An arginine near the target's C-terminus stood out at this site, offering both a positive charge and a long side chain to lean against. The target was threonylcarbamoyl-AMP synthase from Xylella fastidiosa, and the binder was a nanobody.

Target sequence: MATTLTLSEAVTALQQGGVIAYPTEAVWGLGCDPRQETAVHTLLNIKQRASGKGLILVTAELNTLQDWLDLDTLSPERLHEVQTSWPGPHTWVLPASTRAPHWITGHHNGLAVRISAHPLVSALCRAWNMALISTSANVAGQPPARRREDLDPSLLPHLAGIVDGPTGGLAQPTSIRDARSGHILRL

Starting nanobody: EVQLVESGGGVVQPGGSLRLSCAASGFTFSEAVMYWYRQAAGIERELIASITDTGKTKYVDSVKGRFTISRDNSENTMYLQMNSLRAEDTGLYYCAALLEFDWGDELYWGQGTLVTVSS

Predicted structure:
Amino acid sequence: MATTLTLSEAVTALQQGGVIAYPTEAVWGLGCDPRQETAVHTLLNIKQRASGKGLILVTAELNTLQDWLDLDTLSPERLHEVQTSWPGPHTWVLPASTRAPHWITGHHNGLAVRISAHPLVSALCRAWNMALISTSANVAGQPPARRREDLDPSLLPHLAGIVDGPTGGLAQPTSIRDARSGHILRL
Amino acid sequence: EVQLVESGGGVVQPGGSLRLSCAASGFTFSEAVMYWYRQAAGIERELIASITDTGKTKYVDSVKGRFTISRDNSENTMYLQMNSLRAEDTGLYYCAALLEFDWGDELYWGQGTLVTVSS
Repeated sequence: MATTLTLSEAVTALQQGGVIAYPTEAVWGLGCDPRQETAVHTLLNIKQRASGKGLILVTAELNTLQDWLDLDTLSPERLHEVQTSWPGPHTWVLPASTRAPHWITGHHNGLAVRISAHPLVSALCRAWNMALISTSANVAGQPPARRREDLDPSLLPHLAGIVDGPTGGLAQPTSIRDARSGHILRL
Repeated sequence: EVQLVESGGGVVQPGGSLRLSCAASGFTFSEAVMYWYRQAAGIERELIASITDTGKTKYVDSVKGRFTISRDNSENTMYLQMNSLRAEDTGLYYCAALLEFDWGDELYWGQGTLVTVSS
């Protein structure tokens, strides 16, 4: 039985390396502190997911990630395009600096980032004052949860808690584009 | 572009039958796990049936024995045969596919086909 968390309790859980569940634009997500390698490995083990595929970060402000990004390699026009898409259901793979953790980037040379317009995600990111891992709340091969009651019971013992609320109602997953090329990686 | 297009919905009397189809394109259908969801008015979509890439099926209790999910990989089409229909089966029926990507697997949806069970 997973505990329902207030935002302040969620921040404490994240600080302690816990994995939390929370609603996002389309489906429920799992998150943890991206700076804590052990927390990220715990999250990947819960999902039974290979570490090399990379993970999406959600944040309220891009400057929380400035040490992990190399935005100077983007043209001003491309950076403007990225920034004007946010807040929104759009993930961009941004140029990563050499300090970006390999447990986040995986085998990619970029960092996947979204500034979400979902009110609960935004509030959580602001309270946390850092980026969060954002990945679907499912074990590999199972459908992502759309409601809290859809969360697979096998996930629940491993969570520090749940920040409860409705998803954003998005019918399709968020888009993913490469910021350098503009290429659509997932529509 | 991933596309899932449902068809076969309509109005049917209780006890009747319908067969739904989901035509898929834009991905390797034979490797995907496929799902049927339904959404009754005023509630969120619920998973009702699934079929794996190897043909293994699962159903929720409310449809077991009445509904049959199947797939034809040569036609990139999934089916839902619905028998012994009841009023509570009324709703919008969605085809869904779980697709594997770097950064995470994602569930893609069709637009739905309406099934109305009424006398």

Every structure here was computed, and every binding outcome was predicted from those structures rather than measured. Numbering is sequential along each chain, without an antibody scheme.

In the starting design, the first baseline, that arginine (target R186) formed a salt bridge with E106 in the binder's CDR3 loop. Binder W103 sat in a pocket including target I56, V93, H108 and A112, while binder L107 lay on target prolines P143 and P144. Replacements were in CDR3 unless noted.

## Variant 1

With W103F, G104D and L107F, predicted binding held steady. The smaller F103 ring stayed in the pocket, D104 added a salt bridge to target R186, and F107 covered the same prolines as leucine had. The new charge pair brought no net gain in this combination, so the baseline stayed.

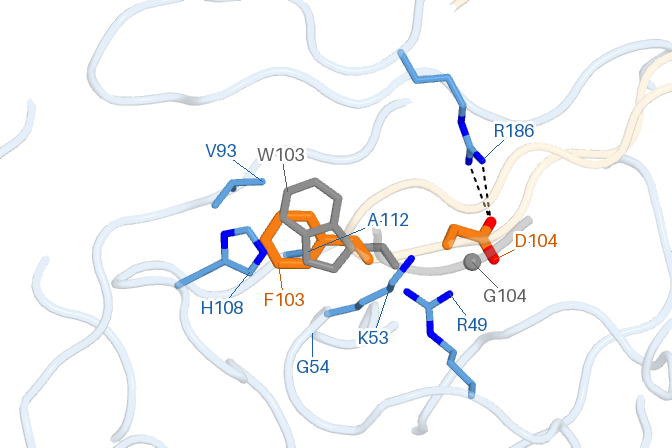
W103F and G104D near target V93, H108 and R186, with old side chains gray, new ones orange and target residues blue. Dashes in these pictures mark polar contacts in a single prediction; the discussion ignores those that don't recur across predictions.

## Variant 2

Where W103F was made alone, modelled affinity was preserved. Phenylalanine lost touch with target I176 and L185 but kept the rest of the pocket and the backbone hydrogen bond to target K53. Tryptophan's extra bulk seemed dispensable, though the replacement was not adopted.

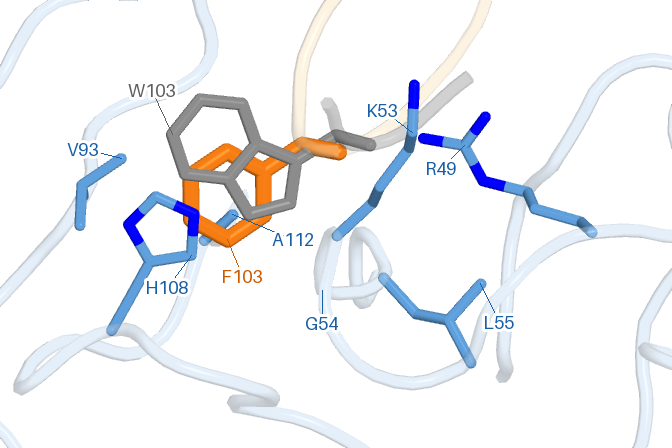
W103F beside target K53, L55, V93 and H108.

## Variant 3

Computationally, the binder carrying D102P, G104D and L107F bound less well than the baseline. Proline removed the carboxylate from a residue that had hydrogen bonded to target H107 and H108. No reliable pose emerged, leaving the cause open.

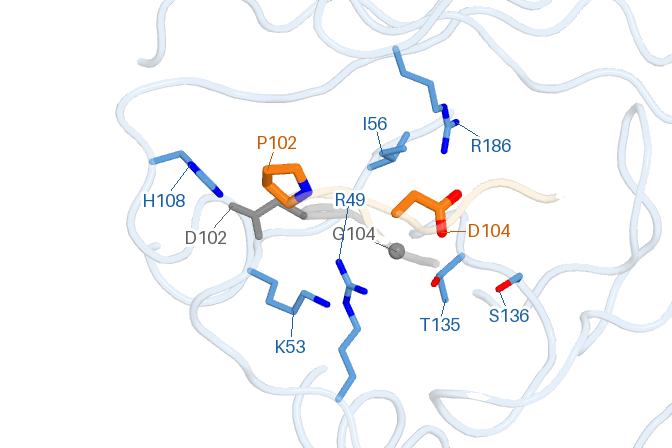
D102P and G104D near target K53, H108 and R186.

## Variant 4

Predicted binding for D102P, W103F and G104D together seemed slightly stronger, and this became the baseline. P102 only grazed the target, F103 gained a backbone hydrogen bond to target R49, and D104 paired with target R186 while resting on I56. Binder D105 also formed a salt bridge with target K53. Proline may have steadied a loop shape suited to the smaller ring, but no single replacement could be credited.

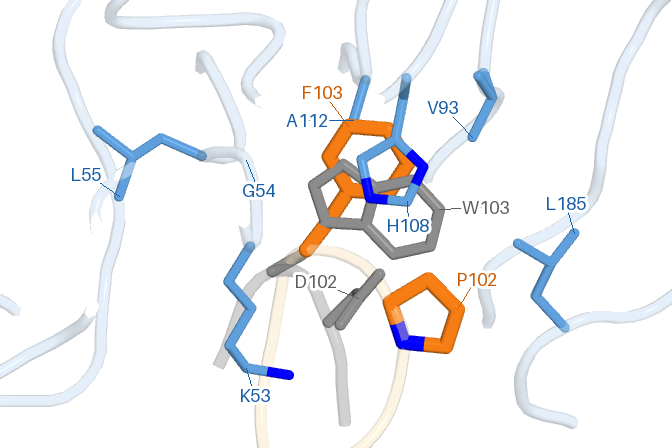
W103F and D102P among target K53, V93, H108 and L185.

## Variant 5

The bottom line on F101Y was poorer predicted binding. F101 had rested against target R186. Tyrosine adds just a hydroxyl, yet the binder could no longer be placed with confidence, so the contacts offered no explanation.

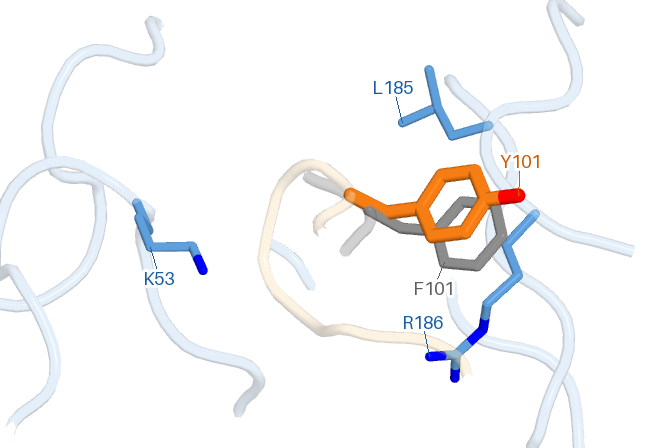
F101Y next to target K53, L185 and R186.

## Variant 6

The T57I, E100D and P102D variant was predicted to bind far less tightly than the baseline. T57, in CDR2, had made no steady contact, and the other two had only brushed the target. Losing proline's backbone restraint was a plausible cause, but there was no dependable pose to check.

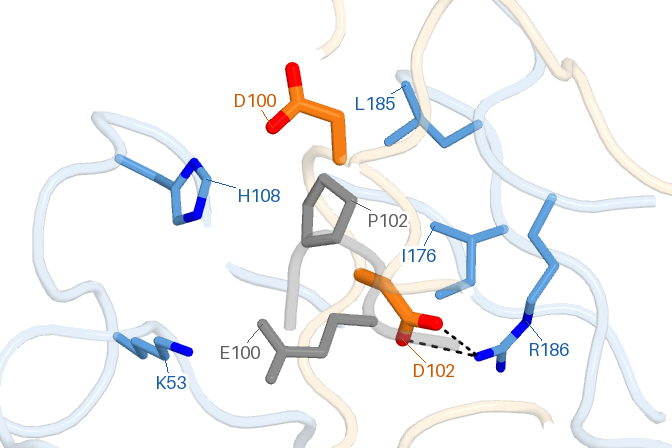
P102D and E100D near target K53, H108 and L185.

## Variant 7

With L107F, computed binding improved slightly, and the replacement was carried forward. Leucine had scarcely reached target P143 and P144 in this baseline, whereas phenylalanine lay against both and Q142 as the pose shifted. Aromatic rings pack well on prolines, which may explain the gain. The same replacement had not lifted variants 1 or 3, so context probably mattered.

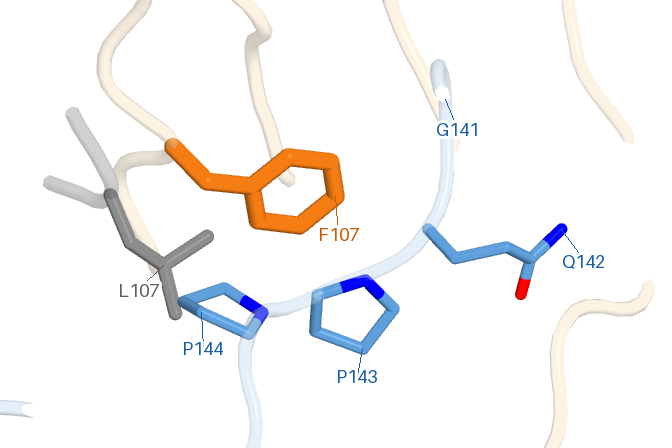
L107F beside target Q142, P143 and P144.

## Variant 8

Where D105E, E106D and Y108N were made, expected affinity was preserved and the baseline stood. Position 105 traded its salt bridge with target K53 for a hydrogen bond to target N138. The shorter D106 lost the bridge to target R186, and N108 skimmed target Q172. Neither bridge appeared essential.

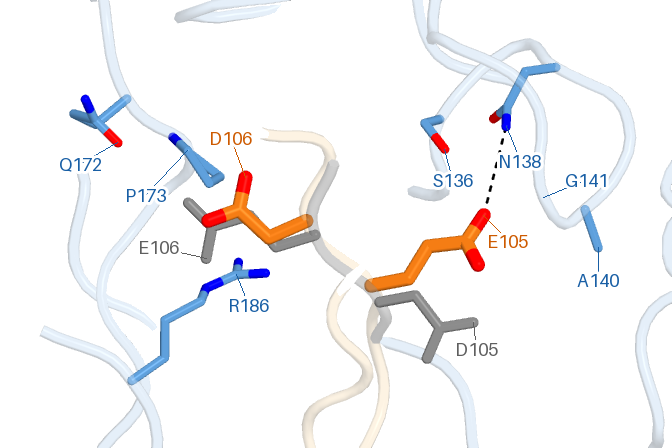
D105E and E106D near target N138, P173 and R186.

## Variant 9

Computationally, the binder carrying P102I, F103W and D104E bound far worse than the baseline. These replacements removed the proline lying on target L185, enlarged the pocket residue and lengthened the acid paired with target R186. The bulkier loop may not have fitted, although its placement was too uncertain to tell.

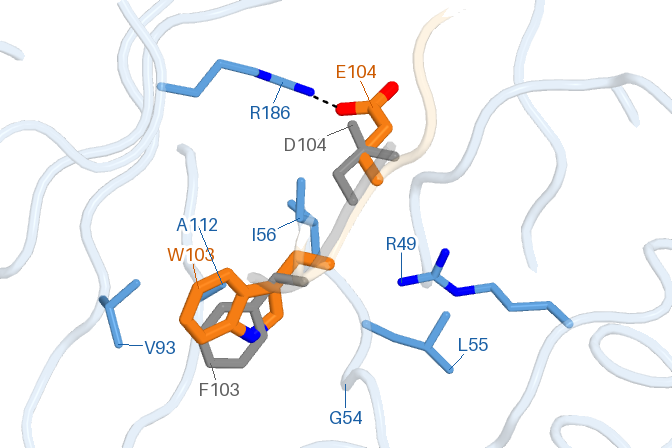
F103W and D104E among target I56, V93, A112 and R186.

## Variant 10

Predicted binding strength for V33S, E100D and E106G was far higher, and all three entered the baseline. S33, in CDR1, made no steady contact, like the valine before it. D100 kept the salt bridge to target K53 on a shorter side chain. G106 gave up the bridge to target R186 and most of the contact with P173.

The contacts did not explain so large a gain. Glycine may have eased the backbone or reduced crowding of negative charges in the loop, but its effect was not isolated.

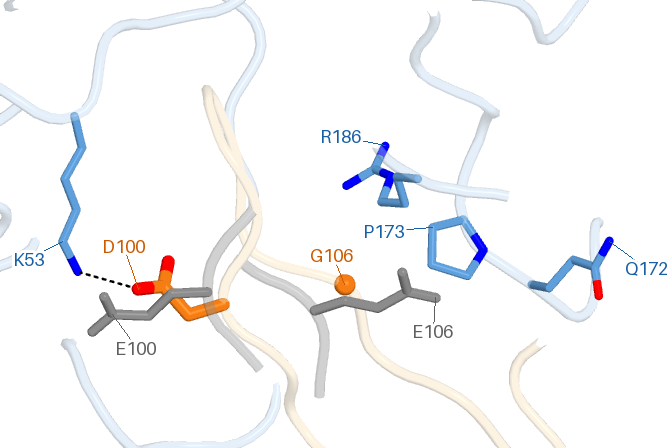
E106G and E100D near target K53, P173 and R186.

## Variant 11

For T52S, L99I and G106A, the bottom line was poorer modelled binding. Positions 52 (CDR2) and 99 had no steady target contact before or after. A106 pressed on target P173 and R186, which glycine had hardly reached. More contact was evidently no guarantee of benefit, and glycine's flexibility may have been worth more.

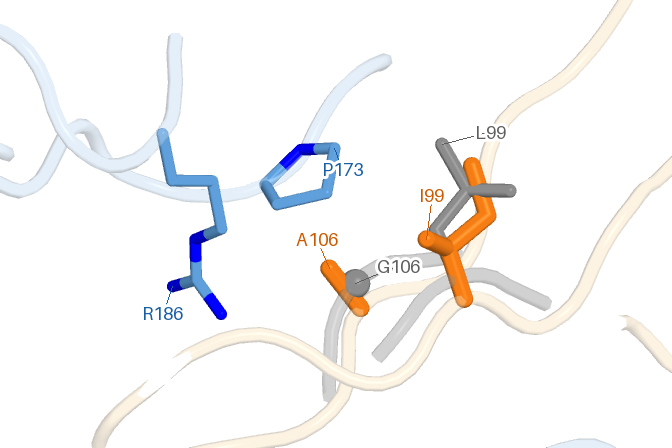
G106A and L99I with target P173 and R186.

## Variant 12

The Y35V, L98Q and D100Q variant was expected to bind less tightly than the baseline. In CDR1, V35 still touched target P143 but lost tyrosine's hydrogen bond to the G141 backbone. Q98 exchanged packing on target G141 for a hydrogen bond to the Q142 backbone. Neutral Q100 reduced the salt bridge with target K53 to a hydrogen bond. Any of these could have contributed.

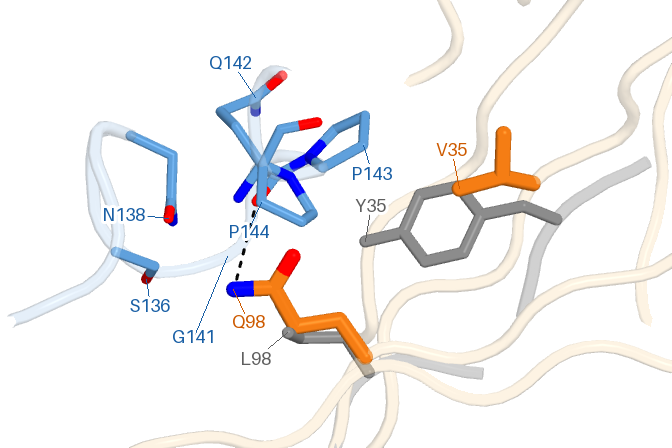
L98Q and Y35V beside target G141, Q142 and P143.

## Variant 13

With P102D, predicted binding weakened sharply. Proline had rested on target L185, and aspartate gave no trustworthy pose. Since aspartate had been accommodated in the starting design, the remodelled loop had probably come to depend on proline's rigidity or lack of charge.

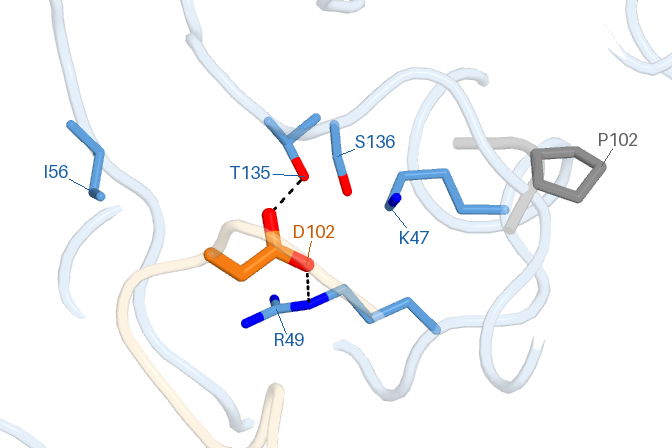
P102D, with the old binder laid onto the new pose, near target K47, R49 and I56.

## Variant 14

Where K56T, F101Y and G106A were made, computed affinity slipped. Binder position 56, in CDR2, had no steady contact either way. Y101 lay on target R186 as phenylalanine had, and A106 again met target P173 and R186. Both of these replacements had appeared in earlier setbacks, so either could have been responsible.

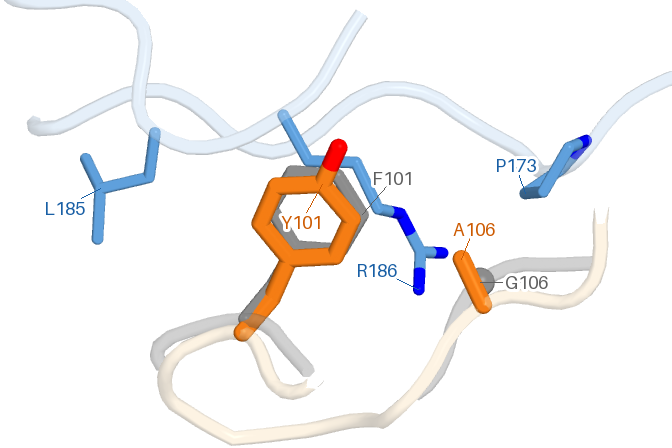
F101Y and G106A near target P173, L185 and R186.

## Variant 15

Computationally, the binder carrying K58L, F103Q and F107W compared very unfavorably with the baseline. K58, in CDR2, had only brushed target Q142, while F103 had occupied the pocket and F107 had covered the prolines. Polar glutamine seemed a poor match for a largely nonpolar pocket, but three replacements and no settled pose left that unproven.

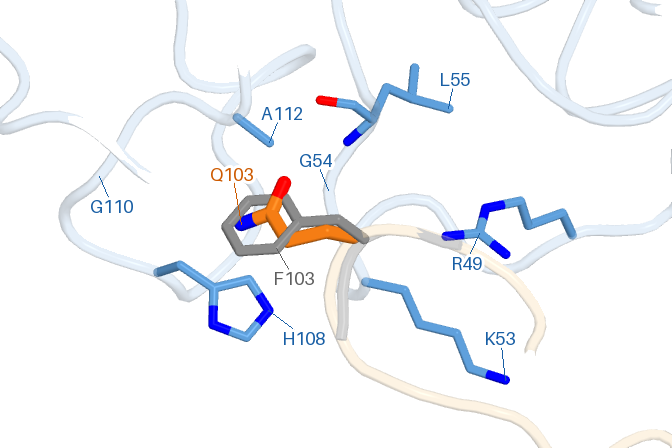
F103Q among target R49, K53, H108 and A112.

## Variant 16

Modelled binding strength for L98Q, P102D and G106A was far below the baseline. Q98 hardly reached target G141, and A106 leaned on target P173 and R186. D102 left target L185 to touch H108 and pair with K53, while binder F103 lost its backbone hydrogen bond to target R49. Given variant 13, losing proline was the likeliest cause, despite the new salt bridge.

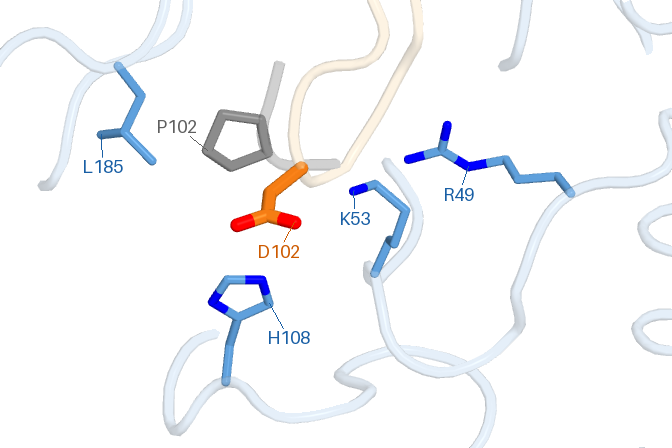
P102D beside target R49, K53, H108 and L185.

## Variant 17

The bottom line on F101M was essentially unchanged predicted binding, so F101 stayed. Methionine kept the contact with target R186 and added a backbone hydrogen bond to target R49. A flexible nonpolar side chain could apparently stand in for the ring.

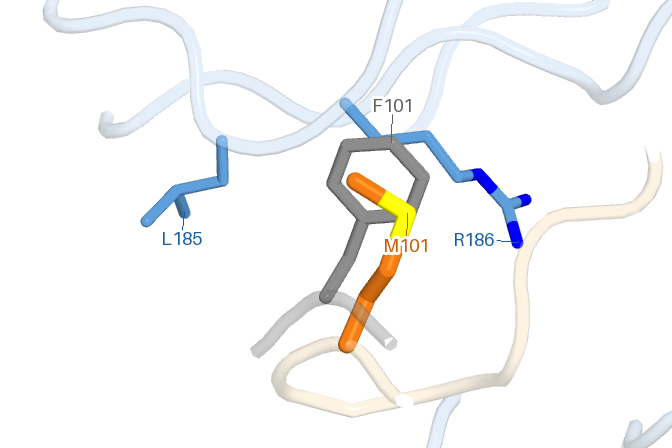
F101M next to target L185 and R186.

## Variant 18

The F103I, D105E and Y108M variant was predicted to bind far less tightly than the baseline. It removed the pocket's aromatic ring along with the tyrosine that had lain on target Q172 and P173 and hydrogen bonded to the L187 backbone. No credible pose remained. Variant 8 had tolerated changes at 105 and 108, which cast suspicion on the branched isoleucine, although Y108 had not been engaged then.

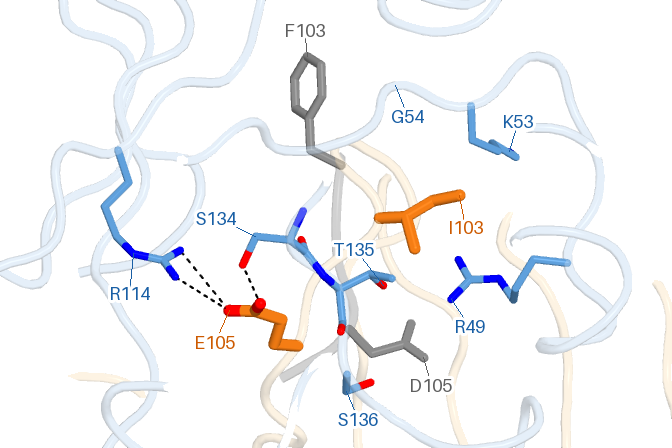
F103I and D105E near target R49, K53 and S136.

## What this target wants

The best design was variant 10, carrying V33S, E100D, D102P, W103F, G104D, E106G and L107F relative to the start. It was predicted to bind far better than the starting nanobody, with moderate confidence in its interface.

Final nanobody: EVQLVESGGGVVQPGGSLRLSCAASGFTFSEASMYWYRQAAGIERELIASITDTGKTKYVDSVKGRFTISRDNSENTMYLQMNSLRAEDTGLYYCAALLDFPFDDGFYWGQGTLVTVSS

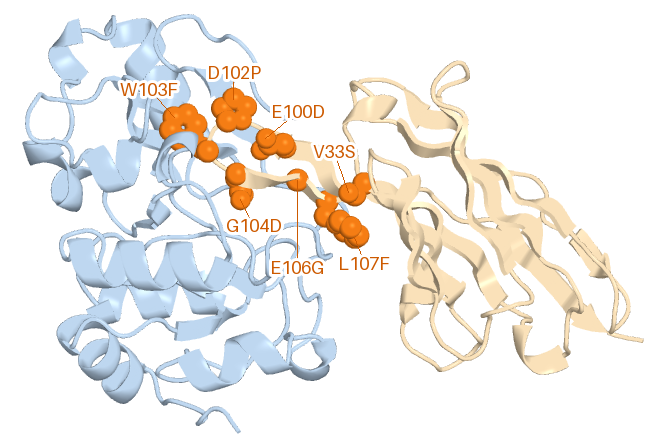
The final complex, with the target pale blue, the binder pale orange and side chains that differ from the start as orange spheres.

The predictions favored a CDR3 with an aromatic residue at 103, phenylalanine being enough, in the pocket formed by target G54, I56, V93, H108 and A112. In the finished loop, proline at 102 had the clearest individual support. Acids at 100 and 104 met target K53 and R186, and nonpolar phenylalanine or methionine suited 101. Phenylalanine at 107 covered the target's proline pair, with binder Y35 and L98 alongside. Glycine at 106 was favored, though only ever changed together with other positions.

The predictions argued against aspartate at 102 in the remodelled loop and tyrosine at 101. Combinations containing alanine at 106 or a nonaromatic residue at 103 also fared poorly. Extra contacts did not reliably help, and preserving the loop's shape probably mattered more.